The target is the UPF0235 protein DCL60_01710 from an Armatimonadota bacterium.

Target sequence: MVVSGMSDSVKLKVRVNPRSSVNRVTGWQGGTLSVKLTAPPVEGAANKACIEFLAKVLGVKKSQLVLLSGTTSREKIFQVDGLSHEELRRRINSAC

Starting nanobody, numbered sequentially along the chain: EVQLVESGGGLVQAGGSLRLSCVASGITSSLDTMAWYRQPPGNERDWVATIAGDRTFYADSVKGRFTVSRDNAKNTLYLQMNSLEPEDTATYYCWDQYRDIWGQGTLVTVSS

Modelled complex:
């Protein structure tokens, strides 16, 4: 839901492929962003790597990424604070 | 080594209130993004609330009833839970998002 006059914040669904050769955005699959991470599929390592990678891709601080679900899952939902939906998509598409 | 310890859980009747604490030790800097999650019996951990910088975020199911806050001088995260419902029964965990570490949890049981 988007409400005029509130701070910009948008949800981002991510599917993580761990233990890959590189960290890379591979594209959108429907409304879900697919990413590859070199980190192993161990819960702590994968979450940290995902947050660090997405912060770099989106050009935001780690504090602007709030993990809402998927702490133990390859499918994660983040709240991205401080970007509009349009700007978020633009930055992600530039990284592809 | 950073450790998180939750406290304040217990048995409470529906409509009641509890305040949970999460004390962080072994930290050389201020707390970053911190969250509360809860795990109902037999279920996954569900996100409850997050405090990041001066911003707070809440799951729809707790909005208006729960308040997350922190005291950086004491390296302590709080969760004030009001108007508790039986559905709020769970083990509550605090989570340091940046360091990806969890506390051991504190059990909250809400009886009807």

All structures and outcomes here are computed predictions rather than measurements.

## Round 1: W95L

Following W95L, the complex shows greatly impaired predicted binding. Trp95, in the binder's CDR3, rests against the target's strand residue Leu67 and loop residue Thr71. With leucine, the binder cannot be placed reliably on the target. Leucine is also hydrophobic, but probably lacks the broad, flat surface needed to span these residues. The starting design remains the current lead.

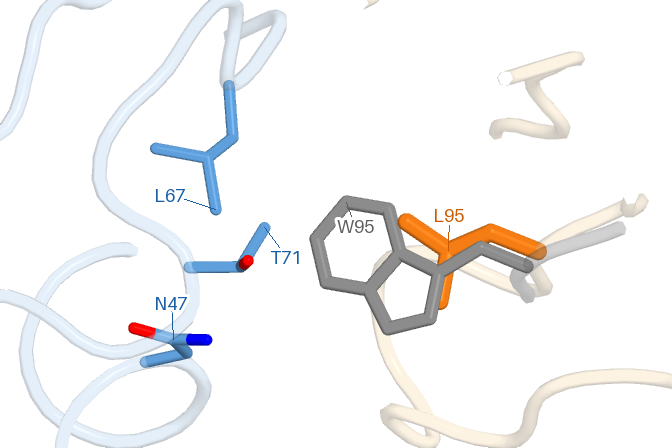
W95L, with the old side chain in gray, the new one in orange, and target residues Asn47, Leu67 and Thr71 in blue. Only one of the repeated predictions is pictured each time, with dashes for its possible hydrogen bonds; the discussion ignores those that don't recur across predictions.

## Round 2: Q97N

The substitution Q97N modifies CDR3, and predicted affinity falls steeply. The binder's Gln97 lies against the target's helical Ile51 and hydrogen-bonds to the backbone of Leu65 and Leu67. Asparagine offers the same amide on a side chain one carbon shorter, and yields no dependable binding mode. The amide probably needs glutamine's full length to reach that strand, so Gln97 stays.

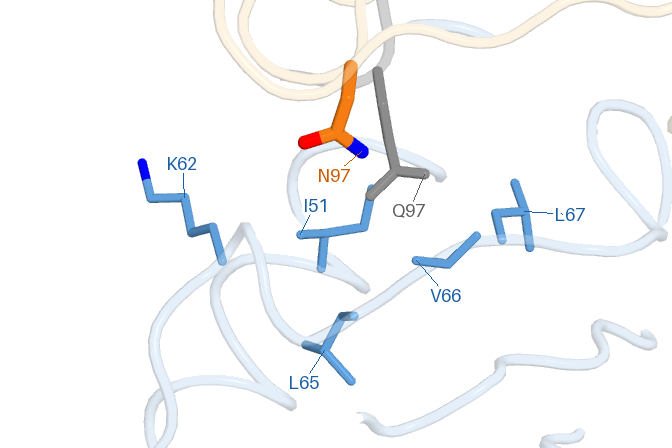
Q97N laid onto the earlier design's pose, with target residues Ile51, Lys62, Leu65, Val66 and Leu67.

## Round 3: Y98N

Consider Y98N, which is predicted to improve binding. Tyr98 in CDR3 leans on the target's helical Lys62 and hydrogen-bonds to it, whereas asparagine only grazes Lys48 and Lys62. The contacts do not explain the gain, though a bulky ring may be awkward to accommodate beside these flexible, charged side chains. This variant becomes the current lead.

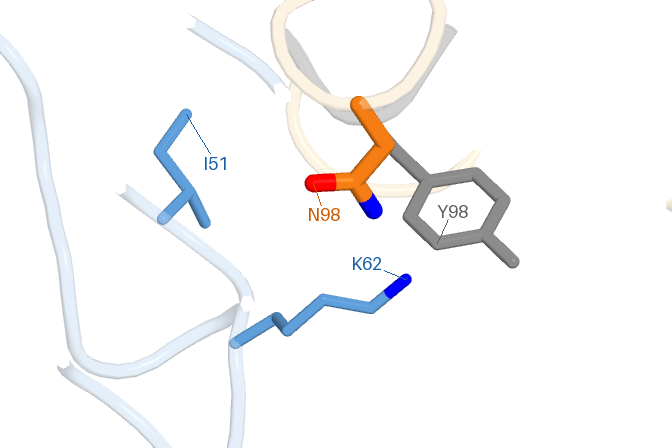
Y98N with target residues Ile51 and Lys62.

## Round 4: F57L

Following F57L, the complex shows weaker predicted binding than the current lead. Phe57 in CDR2 covers the target's strand residues Val66 and Asp81. Leucine keeps Val66 but trades Asp81 for Gln79, while the binder's Arg55 settles against Asp81 and Trp95 against Asn47. These additions apparently cannot replace a flat ring lying across the strands, and Phe57 is retained.

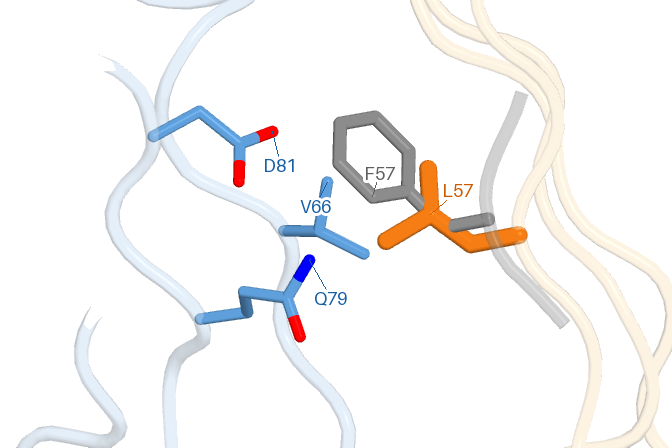
F57L with target residues Val66, Gln79 and Asp81.

## Round 5: D32S

With D32S, predicted affinity holds about steady. Asp32 in CDR1 only brushes the target's helical Ser63, and serine makes no lasting contact. Removing the negative charge seems to matter little at the rim of the interface. The current lead keeps Asp32.

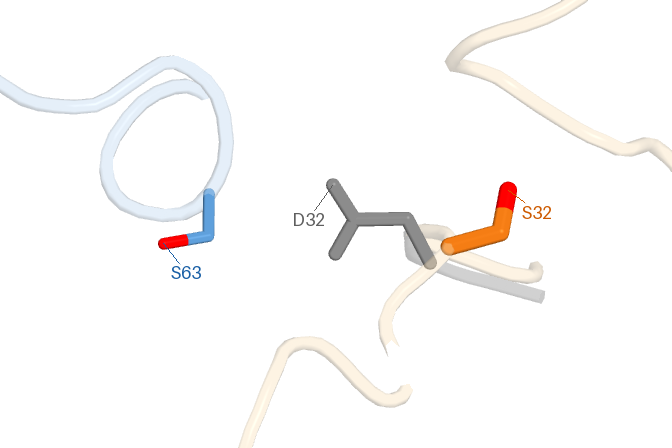
D32S with target residue Ser63.

## Round 6: F57M

Consider F57M, which is expected to worsen binding greatly. Like leucine, methionine in this CDR2 position meets the target's Val66 and Gln79 in place of Val66 and Asp81. A flexible chain may support this surface less well than a rigid ring, although the contacts do not reveal why it fares worse than leucine. The substitution is discarded.

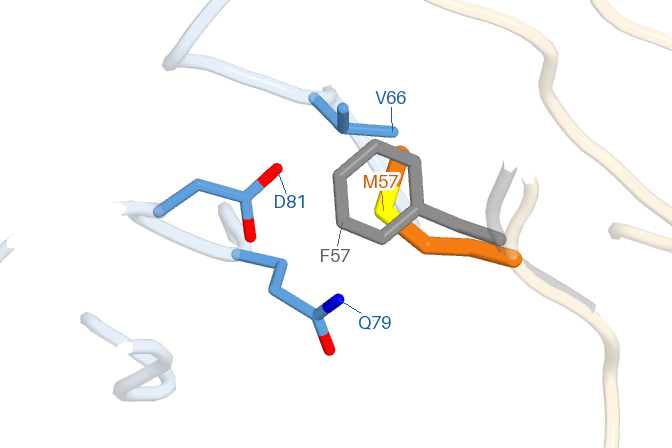
F57M with target residues Val66, Gln79 and Asp81.

## Round 7: Q97T

Following Q97T, predicted binding is severely impaired. No trustworthy pose emerges to show what becomes of this CDR3 residue's contacts with the target's Ile51, Leu65 and Leu67. Threonine can form hydrogen bonds, but it is short and branches close to the backbone. As with asparagine, insufficient reach is the likely problem, and Gln97 remains.

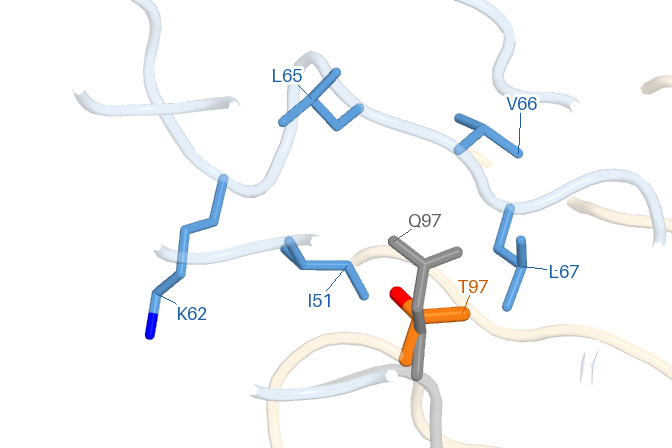
Q97T with target residues Ile51, Lys62, Leu65, Val66 and Leu67.

## Round 8: F57P

The substitution F57P alters CDR2, and predicted affinity drops sharply. Where phenylalanine covers the target's Val66 and Asp81, proline merely skims Val66 and Gln79. New contacts from the binder's Arg55 to Asp81 and from Asn98 to Lys62 do not compensate. Proline's compact ring projects very little, and its constrained backbone may also distort CDR2. The current lead is unchanged.

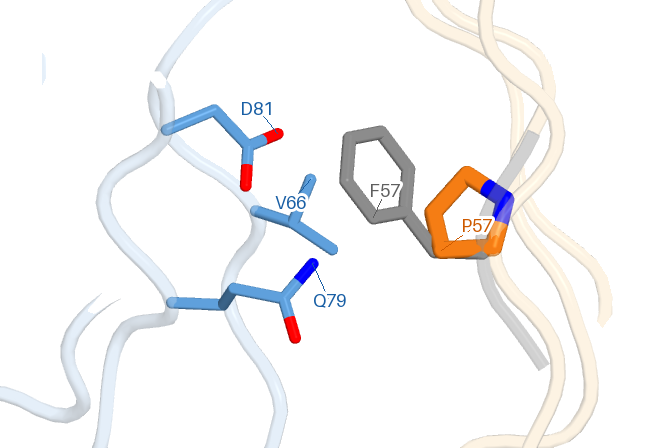
F57P with target residues Val66, Gln79 and Asp81.

## Round 9: D100Q

Consider D100Q, which improves binding in the prediction. Asp100 in CDR3 sits against the target's loop residue Gly44 and helical Asn47, hydrogen-bonding to the backbone of the former and to the latter. Glutamine gives up the backbone bond, keeps the other contacts and extends to Lys48. Its greater length probably fits the helix better, and losing a negative charge near the target's Glu43 may help. The current lead now carries Y98N/D100Q.

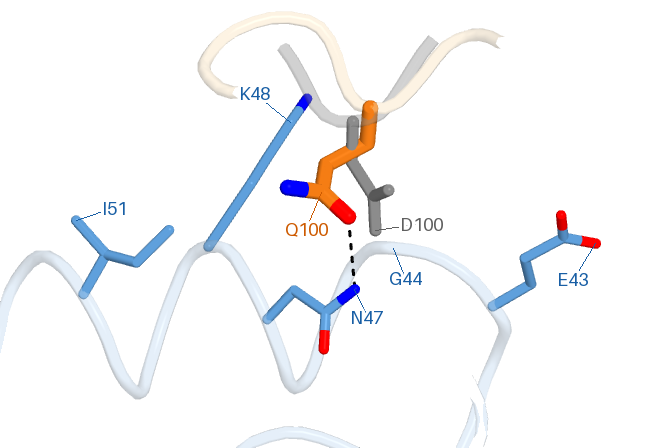
D100Q with target residues Glu43, Gly44, Asn47, Lys48 and Ile51.

## Round 10: F57R

Following F57R, the complex shows far weaker predicted binding. In the current lead, Phe57 of CDR2 spreads over the target's Val66, Gln79 and Asp81. Arginine exchanges that coverage for a salt bridge to Asp81, against which the binder's Arg55 now also presses. Since Arg55 already pairs with this charge, another cation probably adds little while leaving Val66 less well covered. Phe57 stays.

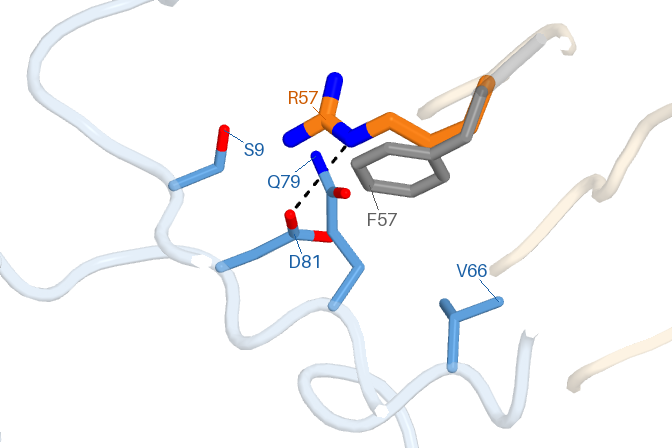
F57R with target residues Ser9, Val66, Gln79 and Asp81.

## Round 11: R99Y

With R99Y, the binder's predicted affinity falls. Arg99 in CDR3 has only a glancing contact with the target's Lys48, and tyrosine has no persistent one. Elsewhere, the binder's Arg55 gains packing against Asp81, and Trp102 a hydrogen bond to Glu43. These contacts leave the decline unexplained, though an effect on the shape of CDR3 is possible. Arg99 is retained.

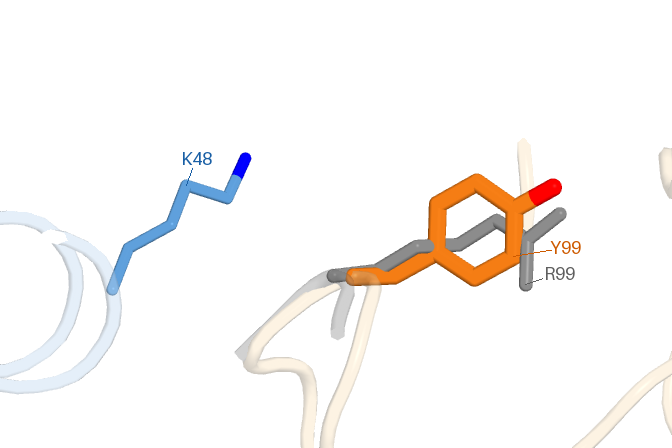
R99Y with target residue Lys48.

## Round 12: N98G

Consider N98G, which is expected to leave binding essentially as it is. Asparagine and glycine at this CDR3 position both make only fleeting contact with the target's Lys48. That the side chain is dispensable suggests that the gain in round 3 comes from removing tyrosine more than from adding asparagine. The current lead keeps Asn98.

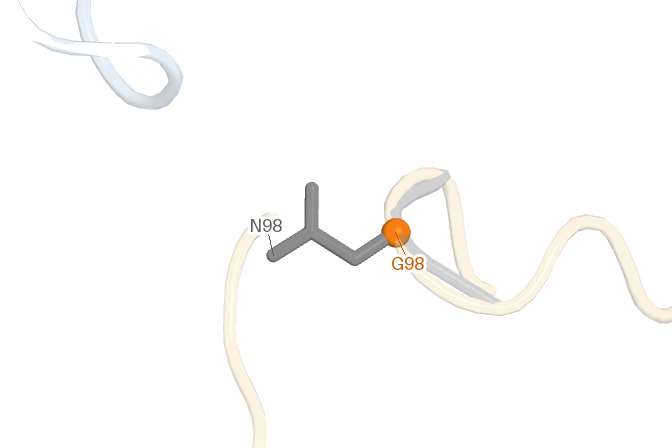
N98G, with no target residue close enough to be drawn.

## Round 13: R55N

Following R55N, the modelled complex shows impaired binding. Arg55 in CDR2 forms a salt bridge with the target's Asp81, which asparagine reduces to a hydrogen bond. The partner is the same, but a short, neutral amide presumably attracts the carboxylate less than a long, positive side chain does. Arg55 stays.

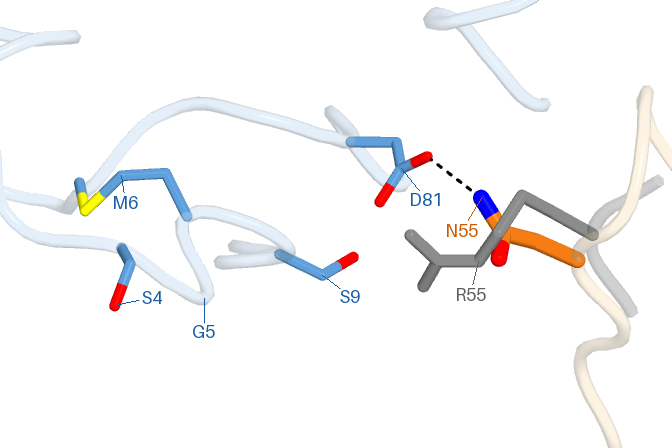
R55N with target residue Asp81 and the nearby Ser4, Gly5, Met6 and Ser9.

## Round 14: T50I

The substitution T50I changes CDR2, and predicted affinity falls a long way. Threonine and isoleucine both touch the target's Val66, but in the variant the binder's Phe57 loses its contact with that valine while Thr33 gains one. Although isoleucine seems a natural partner for valine, its extra bulk probably disturbs a close fit shared with Phe57. Thr50 is kept.

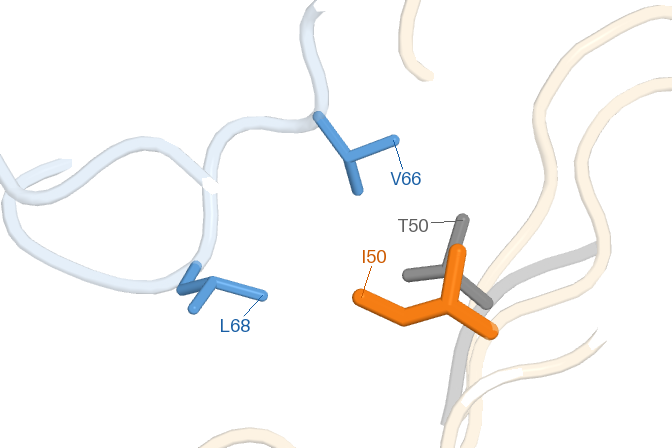
T50I with target residues Val66 and Leu68.

## Round 15: F57N

Consider F57N, which is predicted to weaken binding greatly. Asparagine in CDR2 hydrogen-bonds to the target's Gln79 but loses the ring's packing over Val66, Gln79 and Asp81. The binder's Arg55 again nestles against Asp81, without rescuing the result. A small polar group appears to be a poor exchange for a broad nonpolar face, and the current lead stands.

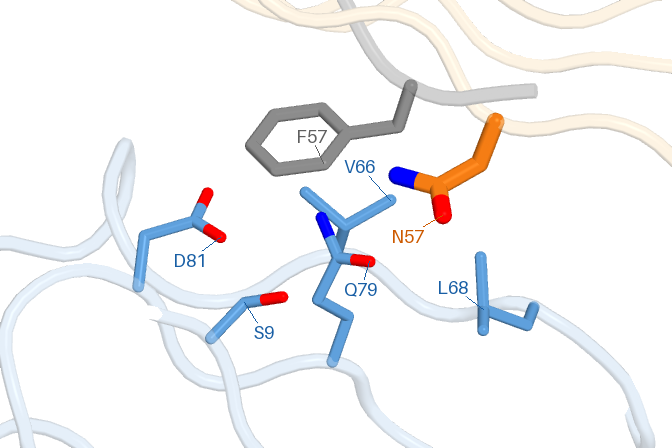
F57N with target residues Ser9, Val66, Leu68, Gln79 and Asp81.

## Round 16: R55G

Following R55G, predicted binding is weaker. Glycine removes the CDR2 salt bridge to the target's Asp81 and provides no stable contact in return. Both asparagine and glycine thus fall short of arginine, which suggests that the charge pairing is what this position contributes. Arg55 remains.

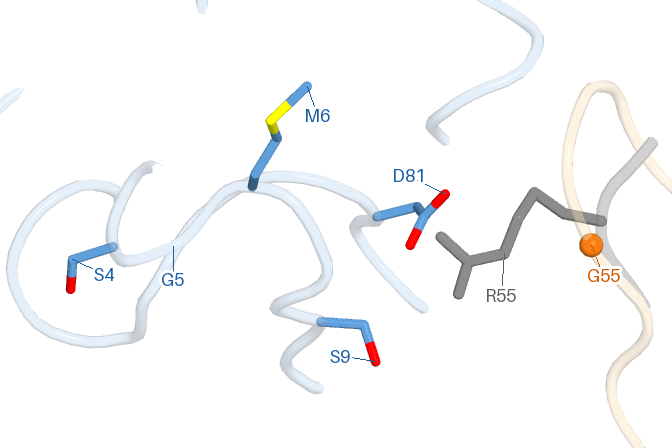
R55G with target residue Asp81 and the nearby Ser4, Gly5, Met6 and Ser9.

## Round 17: T33L

With T33L, predicted affinity stays roughly level. Thr33 in CDR1 just reaches the target's Ser63, while leucine sits firmly against it, and the binder's Trp102 gains a hydrogen bond to Glu43. A small polar residue like serine probably offers leucine little hydrophobic surface to bury. The substitution is not carried forward.

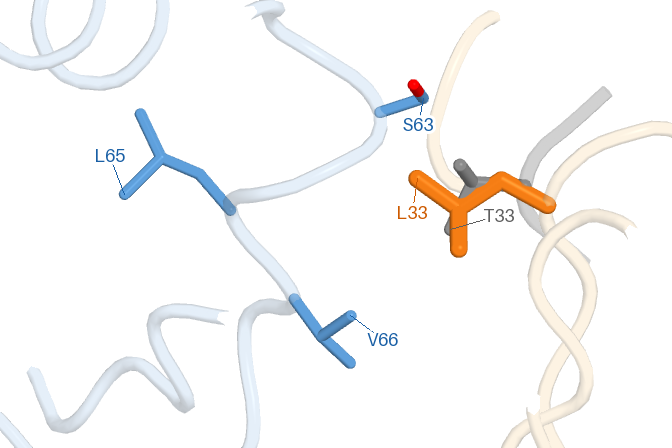
T33L with target residues Ser63, Leu65 and Val66.

## Round 18: A52Y

Consider A52Y, which is expected to worsen binding. Ala52 in CDR2 makes only faint contact with the target's Ser63. Tyrosine lies against Ser63, Gln64 and Asp81 and hydrogen-bonds to Asp81. The added contacts do not account for the decline, but the ring may crowd this polar patch or displace water from it at a cost. Ala52 is retained.

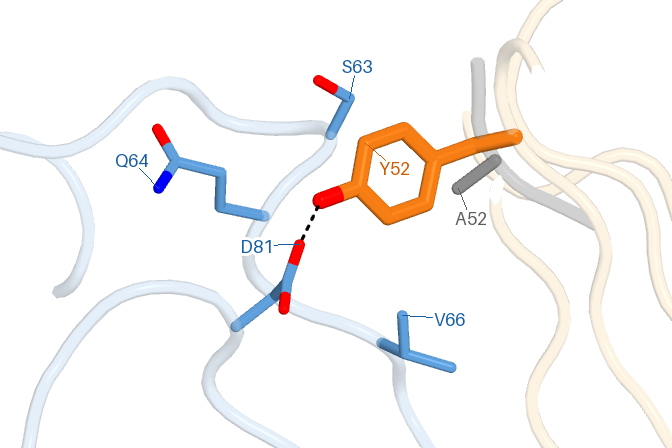
A52Y with target residues Ser63, Gln64, Val66 and Asp81.

## Round 19: T50R

Following T50R, the complex shows severely impaired predicted binding. Thr50 in CDR2 fits against the target's Val66, whereas the arginine variant cannot be positioned with any certainty. As with isoleucine, the space is probably too tight, and arginine also brings a charge to a nonpolar contact. Thr50 stays.

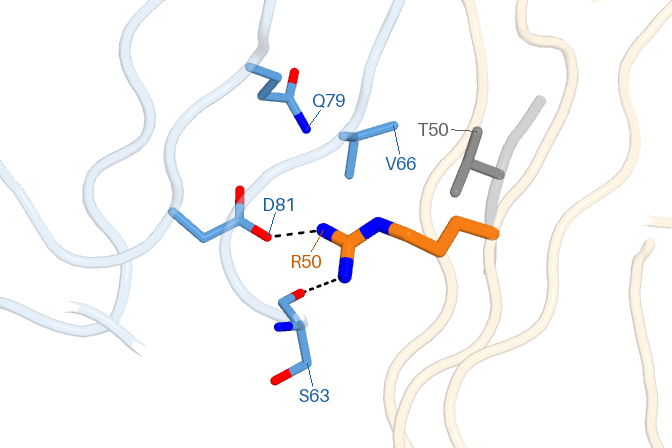
T50R with target residues Ser63, Val66, Gln79 and Asp81.

## The final design

The best design is Y98N/D100Q. It is predicted to bind far better than the starting nanobody, and its interface is modelled with moderate confidence.

Final sequence: EVQLVESGGGLVQAGGSLRLSCVASGITSSLDTMAWYRQPPGNERDWVATIAGDRTFYADSVKGRFTVSRDNAKNTLYLQMNSLEPEDTATYYCWDQNRQIWGQGTLVTVSS

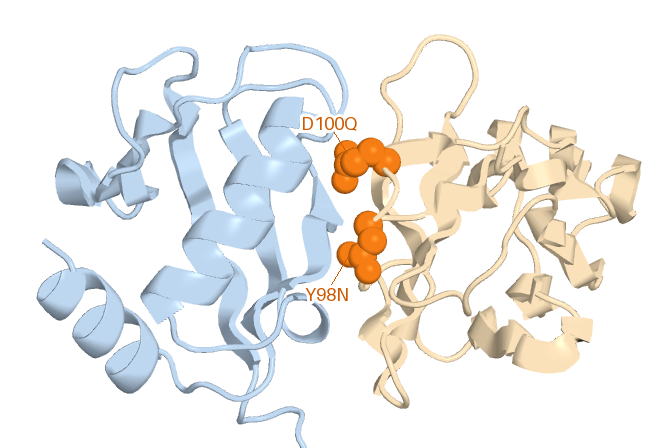
The final complex, with the target in pale blue, the binder in pale orange, and the side chains changed by Y98N/D100Q as orange spheres.

## What the target wants from a binder

The predictions favor a binder that grips the target's strand from Leu65 to Leu68. In CDR3, this calls for a broad aromatic side chain at position 95, over Leu67 and Thr71, and glutamine at 97, long enough to hydrogen-bond to the strand's backbone. In CDR2, they favor a small threonine at 50 and a phenylalanine ring at 57, which share Val66, with a positive arginine at 55 to pair with Asp81.

Beside the target's helix at Asn47 and Lys48, glutamine is preferred to aspartate at binder position 100, and a small residue is preferred to tyrosine at 98. The binder's framework also contributes, although these residues are not varied: Tyr37 hydrogen-bonds to the backbone of Leu67, Trp47 rests on Leu68, and Tyr37 and Trp102 meet Thr71.

The predictions argue against shrinking binder residues 95 or 97, enlarging 50, giving up the aromatic ring at 57 or the charge at 55, and placing tyrosine at 52 or 99. Positions 32 and 33 tolerate the substitutions tried but gain nothing from them. Added contacts around the polar rim appear less valuable than preserving the close fit over the target's Val66 and Leu67.